Mutating a nanobody against a Kribbella steppae transglutaminase superfamily protein

The target protein: MTFVDDVPASVATADHVPVDDQSSRTVPLWPIPDDLLHTYRTLLSKAWSPRTIHPDFAFTRIDGKPVSRGQCGVTSAWLLHKLRQWQPEIEATYCYGEVVSLDETLADHCWVEIKGSSSPECWVVDLTCDQFDVFKGEAVRCESHDSLKRRSIEYKAISQLSYGDLKRDLVWKRFKKLKYRIRLSSPLATVRLRFATATRSS

The starting nanobody: QVQLQESGGGLVQAGGSLRLSCAASGYIFSIYRMGWYRQAPGKEREFVAAITSSGITNYADSVKGRFTISRDNAKNTVYLQMNSLKPEDTAVYYCAASDPRYFDYNYWGQGTQVTVSS

Folding the sequences together gives this model.
């Protein structure tokens, strides 16, 4: 039973199931626990800085604006990185595009999409959605495209990058600065984050 | 290889106007995100304006209401109309472009000098 260092992962009681080695203890996290995503948002918000912000926003004062402004790319890169650490085979992509509602379009937004293993359903995971007024200040979103469409909200990707492709994007340099700041500011955010899905081993 | 060439800079009195142009070659301009940055002597390069392939614009607070970014896809050109110019607008202005797969800018022009005299 391994998912995260400080967040207990609940696994359905597995009595009477033959126990193999470590492979039998690796259980995919789906859906992603909501309290884990909020923990990540808290860690990220403490680590955002002028060195991690997109250059278009580097000199913008943000009175009355969400603290996440300009940080969606590095945050989504960091999230994709963490998801791959949990589940190396996860079908997840870094997305860049627009978020559209009836009254608002948020241009130049980044998020992560995850494809479910048993369904064509694709899920949006966005830790900077407080930039979009329809969400009324909520910072964390993990929701399927179908559910969002029923609320007249659409995440429209212009591009999707695999983790390998992301390393070649310019966001990678800013993401590495974010990753370093998180390691300095919180032991909880380190790569010692247990494989909450991958068992409780050290 | 994408190439960007700025033009239209020069000397202008405070309160005046200039229109900068950035001609693009070597790619399909209509699908690229385009932007303008500027750098004054002794200062870091700073954002001025950007326009998406779909025409959505964003501006630095210091220029909002005075500057207008636009694009002419038939001419592969992005423009920066600068009105009510102030001495603080004096800088080298750079055009930038982003491959539609990426948010961060991949390509930069050589720059054009804008000087606003008081």
């Amino acid at each position: 039973m391994t998912f995260v260092d400080d967040v207990p992962a609940s696994v359905a009681t597995a009595d009477h199931v033959p126990v193999d080695d470590q492979s039998s203890r690796t259980v995919p996290l789906w859906p992603i626990p909501d309290d884990l995503l909020h923990t990540y948002r808290t860690l990220l918000s403490k680590a955002w800085s002028p060195r991690t912000i997109h250059p278009d926003f580097a000199f913008t004062r943000i009175d009355g604006k969400p603290v996440s402004r300009g940080q969606c790319g590095v945050t989504s890169a960091w999230l994709l990185h963490k998801l791959r650490q949990w589940q190396p085979e996860i079908e997840a992509t870094y997305c860049y595009g627009e978020v559209v509602s009836l009254d608002e379009t948020l241009a130049d937004h980044c998020w992560v999409e995850i494809k479910g293993s048993s369904s064509p359903e694709c899920w949006v995971v966005d830790l900077t959605c407080d930039q979009f007024d329809v969400f009324k200040g909520e910072a964390v979103r993990c929701e399927s495209h179908d559910s969002l469409k029923r609320r007249s909200i659409e995440y429209k990707a212009i591009s999707q990058l695999s983790y390998g492709d992301l390393k070649r994007d310019l966001v990678w340099k800013r993401f590495k600065k974010l990753k370093y700041r998180i390691r300095l500011s919180s032991p909880l955010a380190t790569v010692r984050l247990r494989f909450a899905t991958a068992t409780r081993s050290s | 290889q994408v190439q960007l060439q700025e033009s239209g800079g020069g000397l202008v009195q405070a309160g005046g106007s200039l229109r900068l142009s950035c001609a693009a070659s070597g790619y399909i301009f209509s699908i690229y995100r385009m932007g303008w940055y500027r750098q004054a002597p002794g200062k870091e390069r700073e954002f001025v304006a950007a326009i998406t392939s779909s025409g959505i614009t964003n501006y630095a607070d210091s220029v909002k209401g005075r500057f207008t970014i636009s694009r002419d896809n038939a001419k592969n050109t992005v423009y920066l109309q600068m009105n009510s110019l102030k001495p603080e607008d004096t800088a080298v202005y750079y055009c930038a472009a982003s491959d539609p797969r990426y948010f961060d800018y991949n390509y930069w022009g050589q720059g054009t000098q804008v000087t606003v005299s008081s």

Both chains are numbered sequentially, without an antibody numbering scheme. The site is acidic, with target D56, E98, D108 and D169 alongside the aromatic and aliphatic surfaces of Y96, L161 and L170. The nanobody engages it through all three CDR loops and part of its framework.

All structures and binding effects here come from computation rather than experiment. Mutations are always in the binder, and each mutant is compared with its parent, the best design so far.

We begin with R33Y/F103Y. In CDR1, R33 forms salt bridges with target D56 and D108; in CDR3, F103 rests against target H54, Y96 and D108. The predicted hold is far looser. No reliable binding pose emerges, so the parent stays. Losing a positive charge between two aspartates is a plausible cause, though the two mutations cannot be separated.

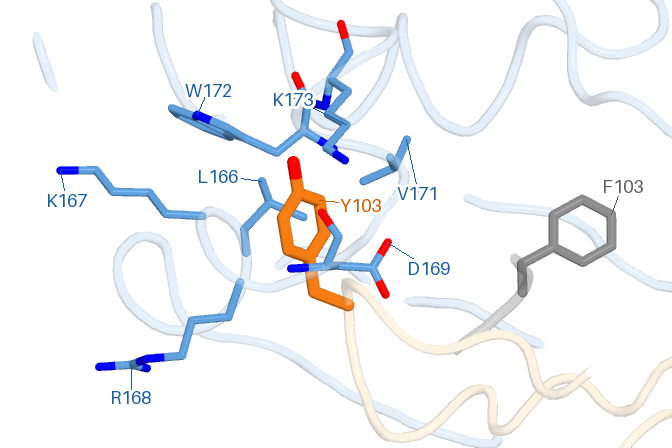
F103Y is overlaid on the parent's pose near target R168, D169 and V171, with the old side chain gray, the new one orange and target residues blue. In every panel, a dashed line is a polar contact in that particular model; the text goes by what most predictions agree on, which may be fewer bonds.

R33S/D104K changes the same arginine along with D104, which touches target L170, pairs with R174 and lies near the like-charged D169. Predicted binding deteriorates sharply, and the mutant has no dependable placement. Lysine might suit target D169, but it would face R174, and the salt bridges of both original residues are sacrificed.

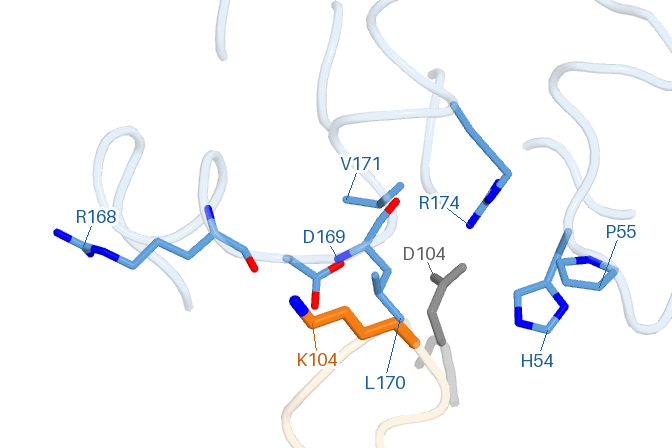
D104K is overlaid on the parent's pose near target D169, L170 and R174.

In N58R/Y102F, the CDR2 asparagine being replaced only grazes target F57 and R69, while the tyrosine lies against target L161 and D169. The pair is predicted to enhance affinity, and this mutant becomes the parent. R58 leans on target F57 and forms a salt bridge with D108, despite the positive R69 nearby. F102 keeps the tyrosine's contacts. The added charge pair may explain the gain, but neither mutation is tested alone.

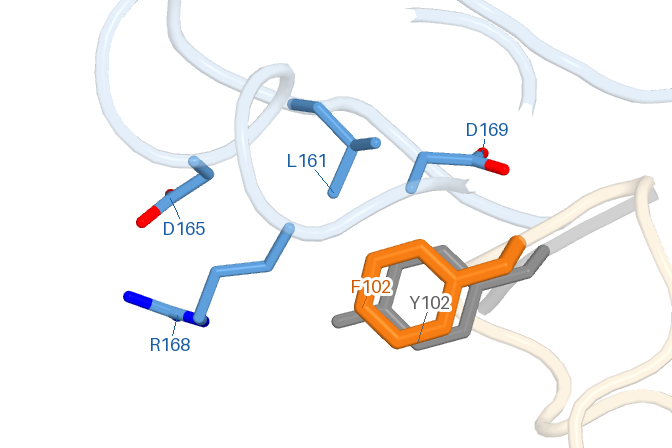
Y102F is shown with target L161, D165, R168 and D169.

R33P/F103R replaces the arginine bridging target D56 and D108 and the ring beside target H54 and Y96. With these mutations, the grip should weaken greatly. The pose is unresolved, suggesting that arginine at 103 cannot make up for the charge and ring removed; proline may also distort CDR1.

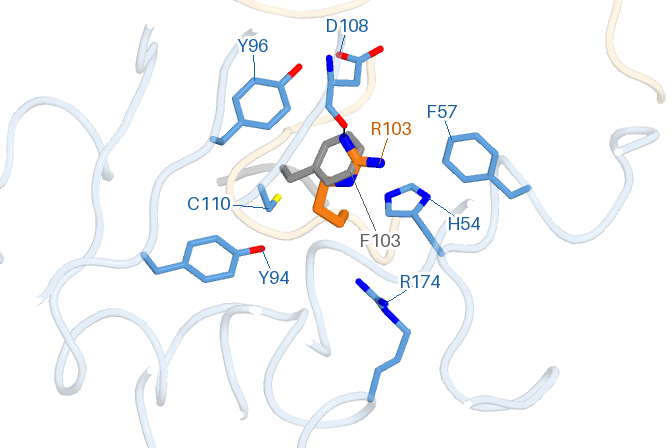
F103R is shown with target H54, Y94, Y96 and D108.

R33I/D104M puts hydrophobic side chains where the parent pairs with target D56, D108 and R174. The modelled hold is much looser, with no convincing docked arrangement. Methionine could in principle cover target L170, but neither new residue can form a salt bridge.

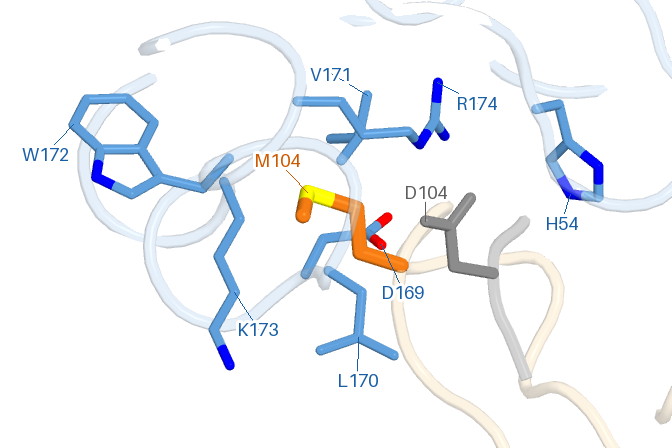
D104M is overlaid on the parent's pose near target H54, L170 and R174.

R33N/F103Q substitutes amides for two residues that both touch target D108. Computed binding falls far below the parent's, and no clear pose forms. Amides can hydrogen-bond, but probably replace neither arginine's charge nor phenylalanine's broad face.

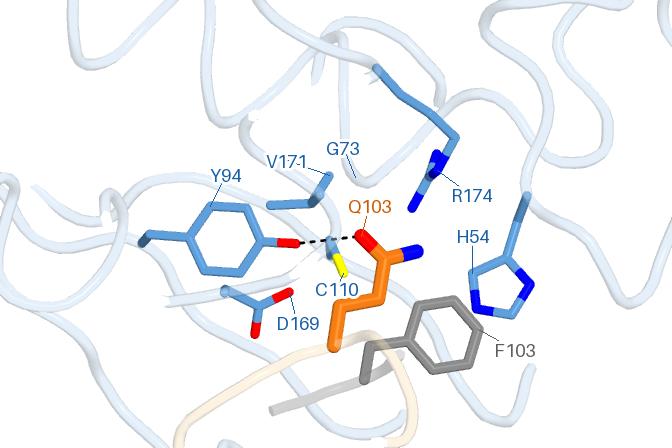
F103Q is shown with target H54, Y94, C110 and V171.

R33N/F103N changes the same aspartate partner and puts a shorter amide in place of the ring against target Y96. The prediction marks it as strongly affinity-reducing. Its placement is again uncertain, presumably because of the same missing chemistry.

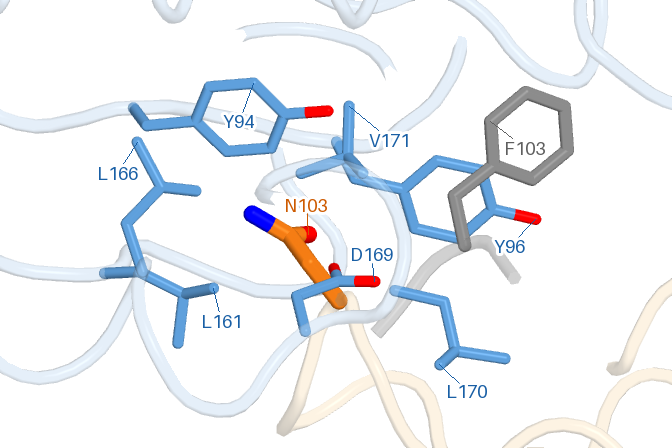
F103N is overlaid on the parent's pose near target Y94, Y96 and V171.

F102L/Y105P alters two CDR3 rings: F102 covers target L161 and D169, and Y105 touches and hydrogen-bonds to target D56. When both are replaced, binding is expected to weaken drastically. No trustworthy pose remains even with R33 intact, perhaps because proline constrains the loop while leucine offers less surface.

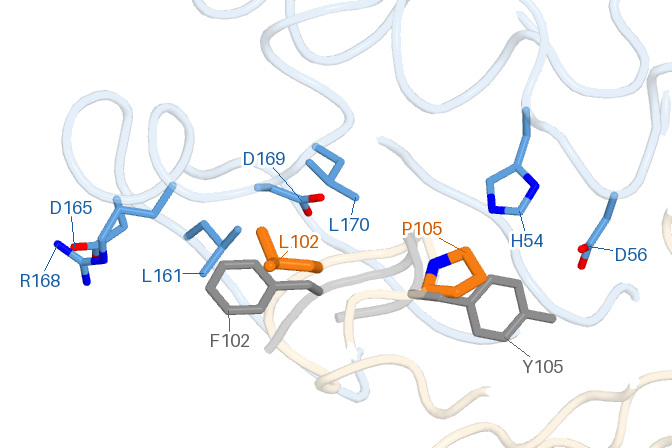
F102L/Y105P is overlaid on the parent's pose near target D56, L161 and D169.

R33N/F102N puts asparagines at the contacts with target D56 and D108 and with target L161 and D169. The computed hold is far looser, leaving the geometry undefined. Both charge pairing and nonpolar packing probably suffer.

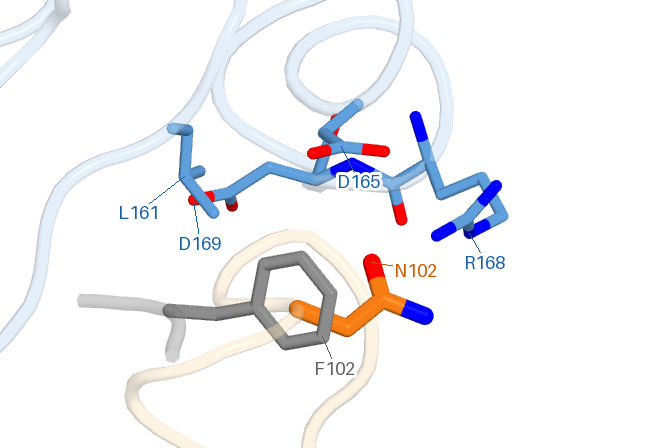
F102N is overlaid on the parent's pose near target L161, R168 and D169.

R33V/F102L presents aliphatic side chains to those same target residues. Predicted binding deteriorates severely, again without a settled pose. Keeping position 102 hydrophobic is apparently insufficient when R33 is also changed.

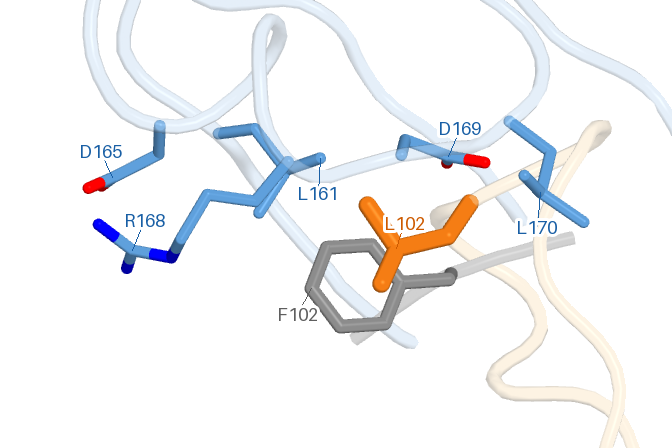
F102L is overlaid on the parent's pose near target L161, D169 and L170.

S98R/F103Y changes a CDR3 serine with no lasting target contact and adds a hydroxyl to the ring against target H54, Y96 and D108. It is predicted to be strongly affinity-enhancing and becomes the parent. R98 forms salt bridges with target D56 and D108 and lies against Y96. Y103 nestles among target H54, C72, G73, Y94, Y96, C110 and V171, and both it and D104 gain backbone hydrogen bonds to target D169. Binder Y105 loses its hydrogen bond to target D56.

Plausibly, arginine satisfies the acidic patch while tyrosine fills the neighboring pocket, though their shares are unknown. Since F103Y also appeared in the first mutant, R33Y now looks the likelier source of that loss.

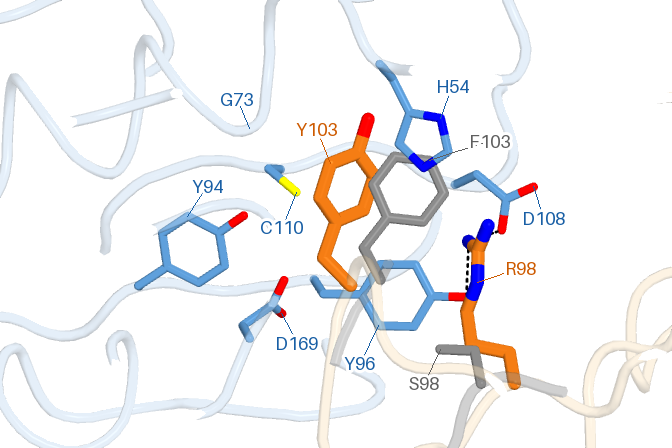
S98R/F103Y is shown with target H54, Y94, Y96, D108 and D169.

Y103R/D104S replaces that pocket-filling ring and the aspartate paired with target R174. With this pair applied, the interaction should weaken greatly. No pose can be assigned with confidence. Arginine probably suits the largely uncharged pocket poorly, and serine cannot keep the salt bridge.

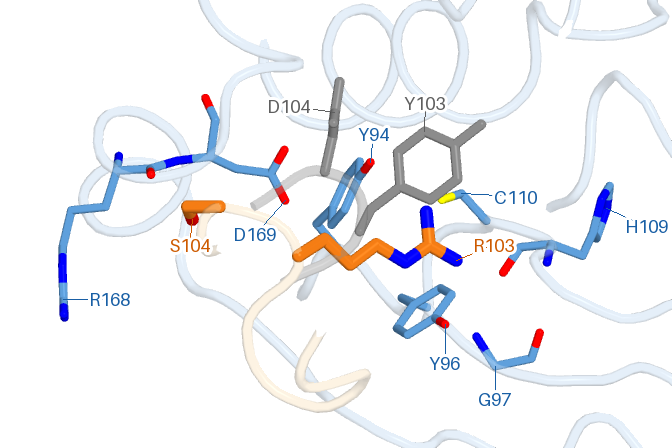
Y103R/D104S is overlaid on the parent's pose near target Y94, Y96, C110 and D169.

S54N/D104G changes a CDR2 serine that skims target E98 and the aspartate touching target H54, D169, L170 and R174. The predicted hold is much looser, with no reliable orientation. Glycine removes a charge and adds flexibility, a likely cost, although S54N may contribute.

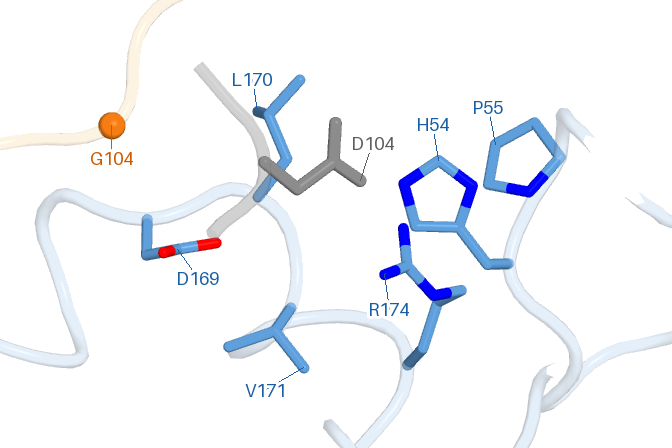
D104G is overlaid on the parent's pose near target H54, L170 and R174.

P100G/Y105P changes two lightly engaged residues: P100 brushes target Y96, I158 and S159, and Y105 brushes target R168. Modelled binding drops far below the parent's. The new residues make only glancing contact. Binder Y32 gains contacts with target Y96 and E98, but binder R98 loses its salt bridge to target D56. Changed backbone preferences in CDR3 may be responsible.

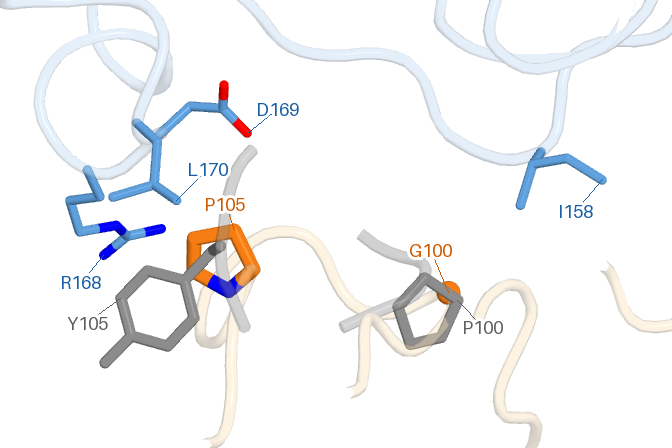
P100G/Y105P is shown with target I158, R168, D169 and L170.

F29S/Y105L replaces a CDR1 ring with no persistent target contact and the same tyrosine near target R168. The pair is computed to enhance affinity, and this mutant becomes the parent. S29 stays out of contact, while L105 settles against target L170, a hydrophobic match that may explain the gain. Binder Y32 engages target Y96 and E98, but it also did so in the previous mutant. Some contacts lapse, including the salt bridge from R98 to target D108, and an indirect effect of F29S remains possible.

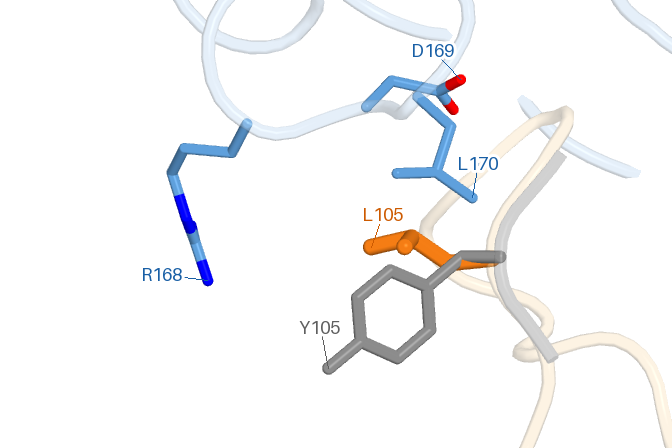
Y105L is shown with target R168, D169 and L170.

R33H/F102N replaces the arginine paired with target D56 and D108 and the phenylalanine now against target R168 and D169, whose backbone bonds to target S159. Once both are changed, binding should weaken greatly. Neither new residue keeps a stable contact, the nanobody shifts, and Y103 loses touch with target G73 and Y94. The original residues may therefore help to seat CDR3.

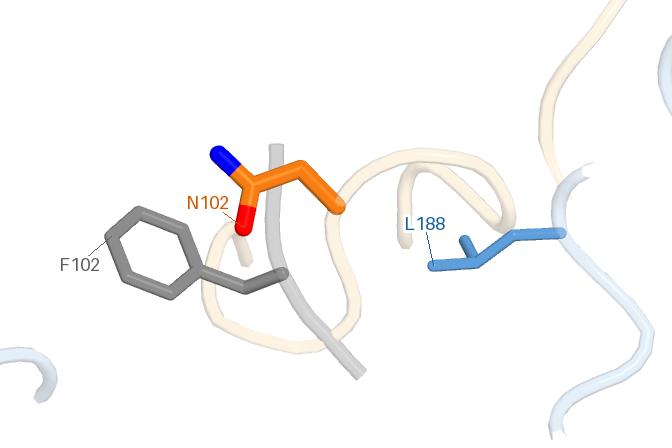
F102N is shown near target L188, with the parent overlaid on the mutant's pose.

The best design carries F29S/N58R/S98R/Y102F/F103Y/Y105L and is predicted to bind far better than the starting nanobody.

Its sequence: QVQLQESGGGLVQAGGSLRLSCAASGYISSIYRMGWYRQAPGKEREFVAAITSSGITRYADSVKGRFTISRDNAKNTVYLQMNSLKPEDTAVYYCAARDPRFYDLNYWGQGTQVTVSS

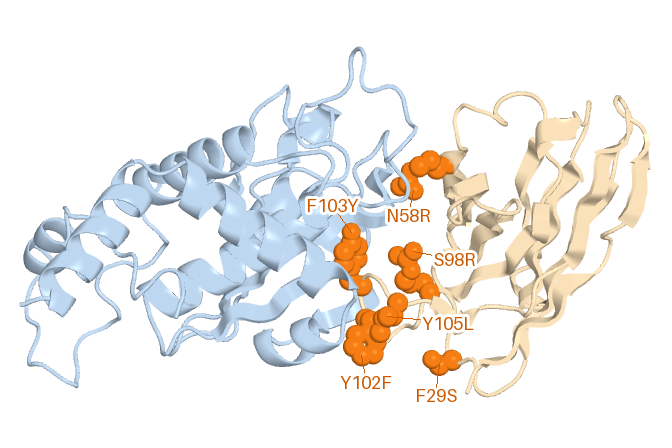
The whole complex shows the target in pale blue, the binder in pale orange and the side chains changed from the start as orange spheres.

Against this target, the predictions favor positive charge facing D56 and D108. Keep binder R33, which pairs with both, and R58, which pairs with the latter. R98 arrived with the largest gain, although its salt bridges do not persist in the final model. Binder Y37 and F47 support the patch at target D56, while binder Y32 and S54 hydrogen-bond to target E98.

In CDR3, the predictions favor an aromatic ring at 102, tyrosine at 103 for the pocket around target Y94, Y96 and C110, aspartate at 104 for target R174, and leucine at 105 for target L170. They disfavor replacing R33 or D104, removing the rings at 102 and 103, and introducing proline at 105 or glycine at 100. Every mutant carried two mutations, so these preferences for individual positions remain inferences.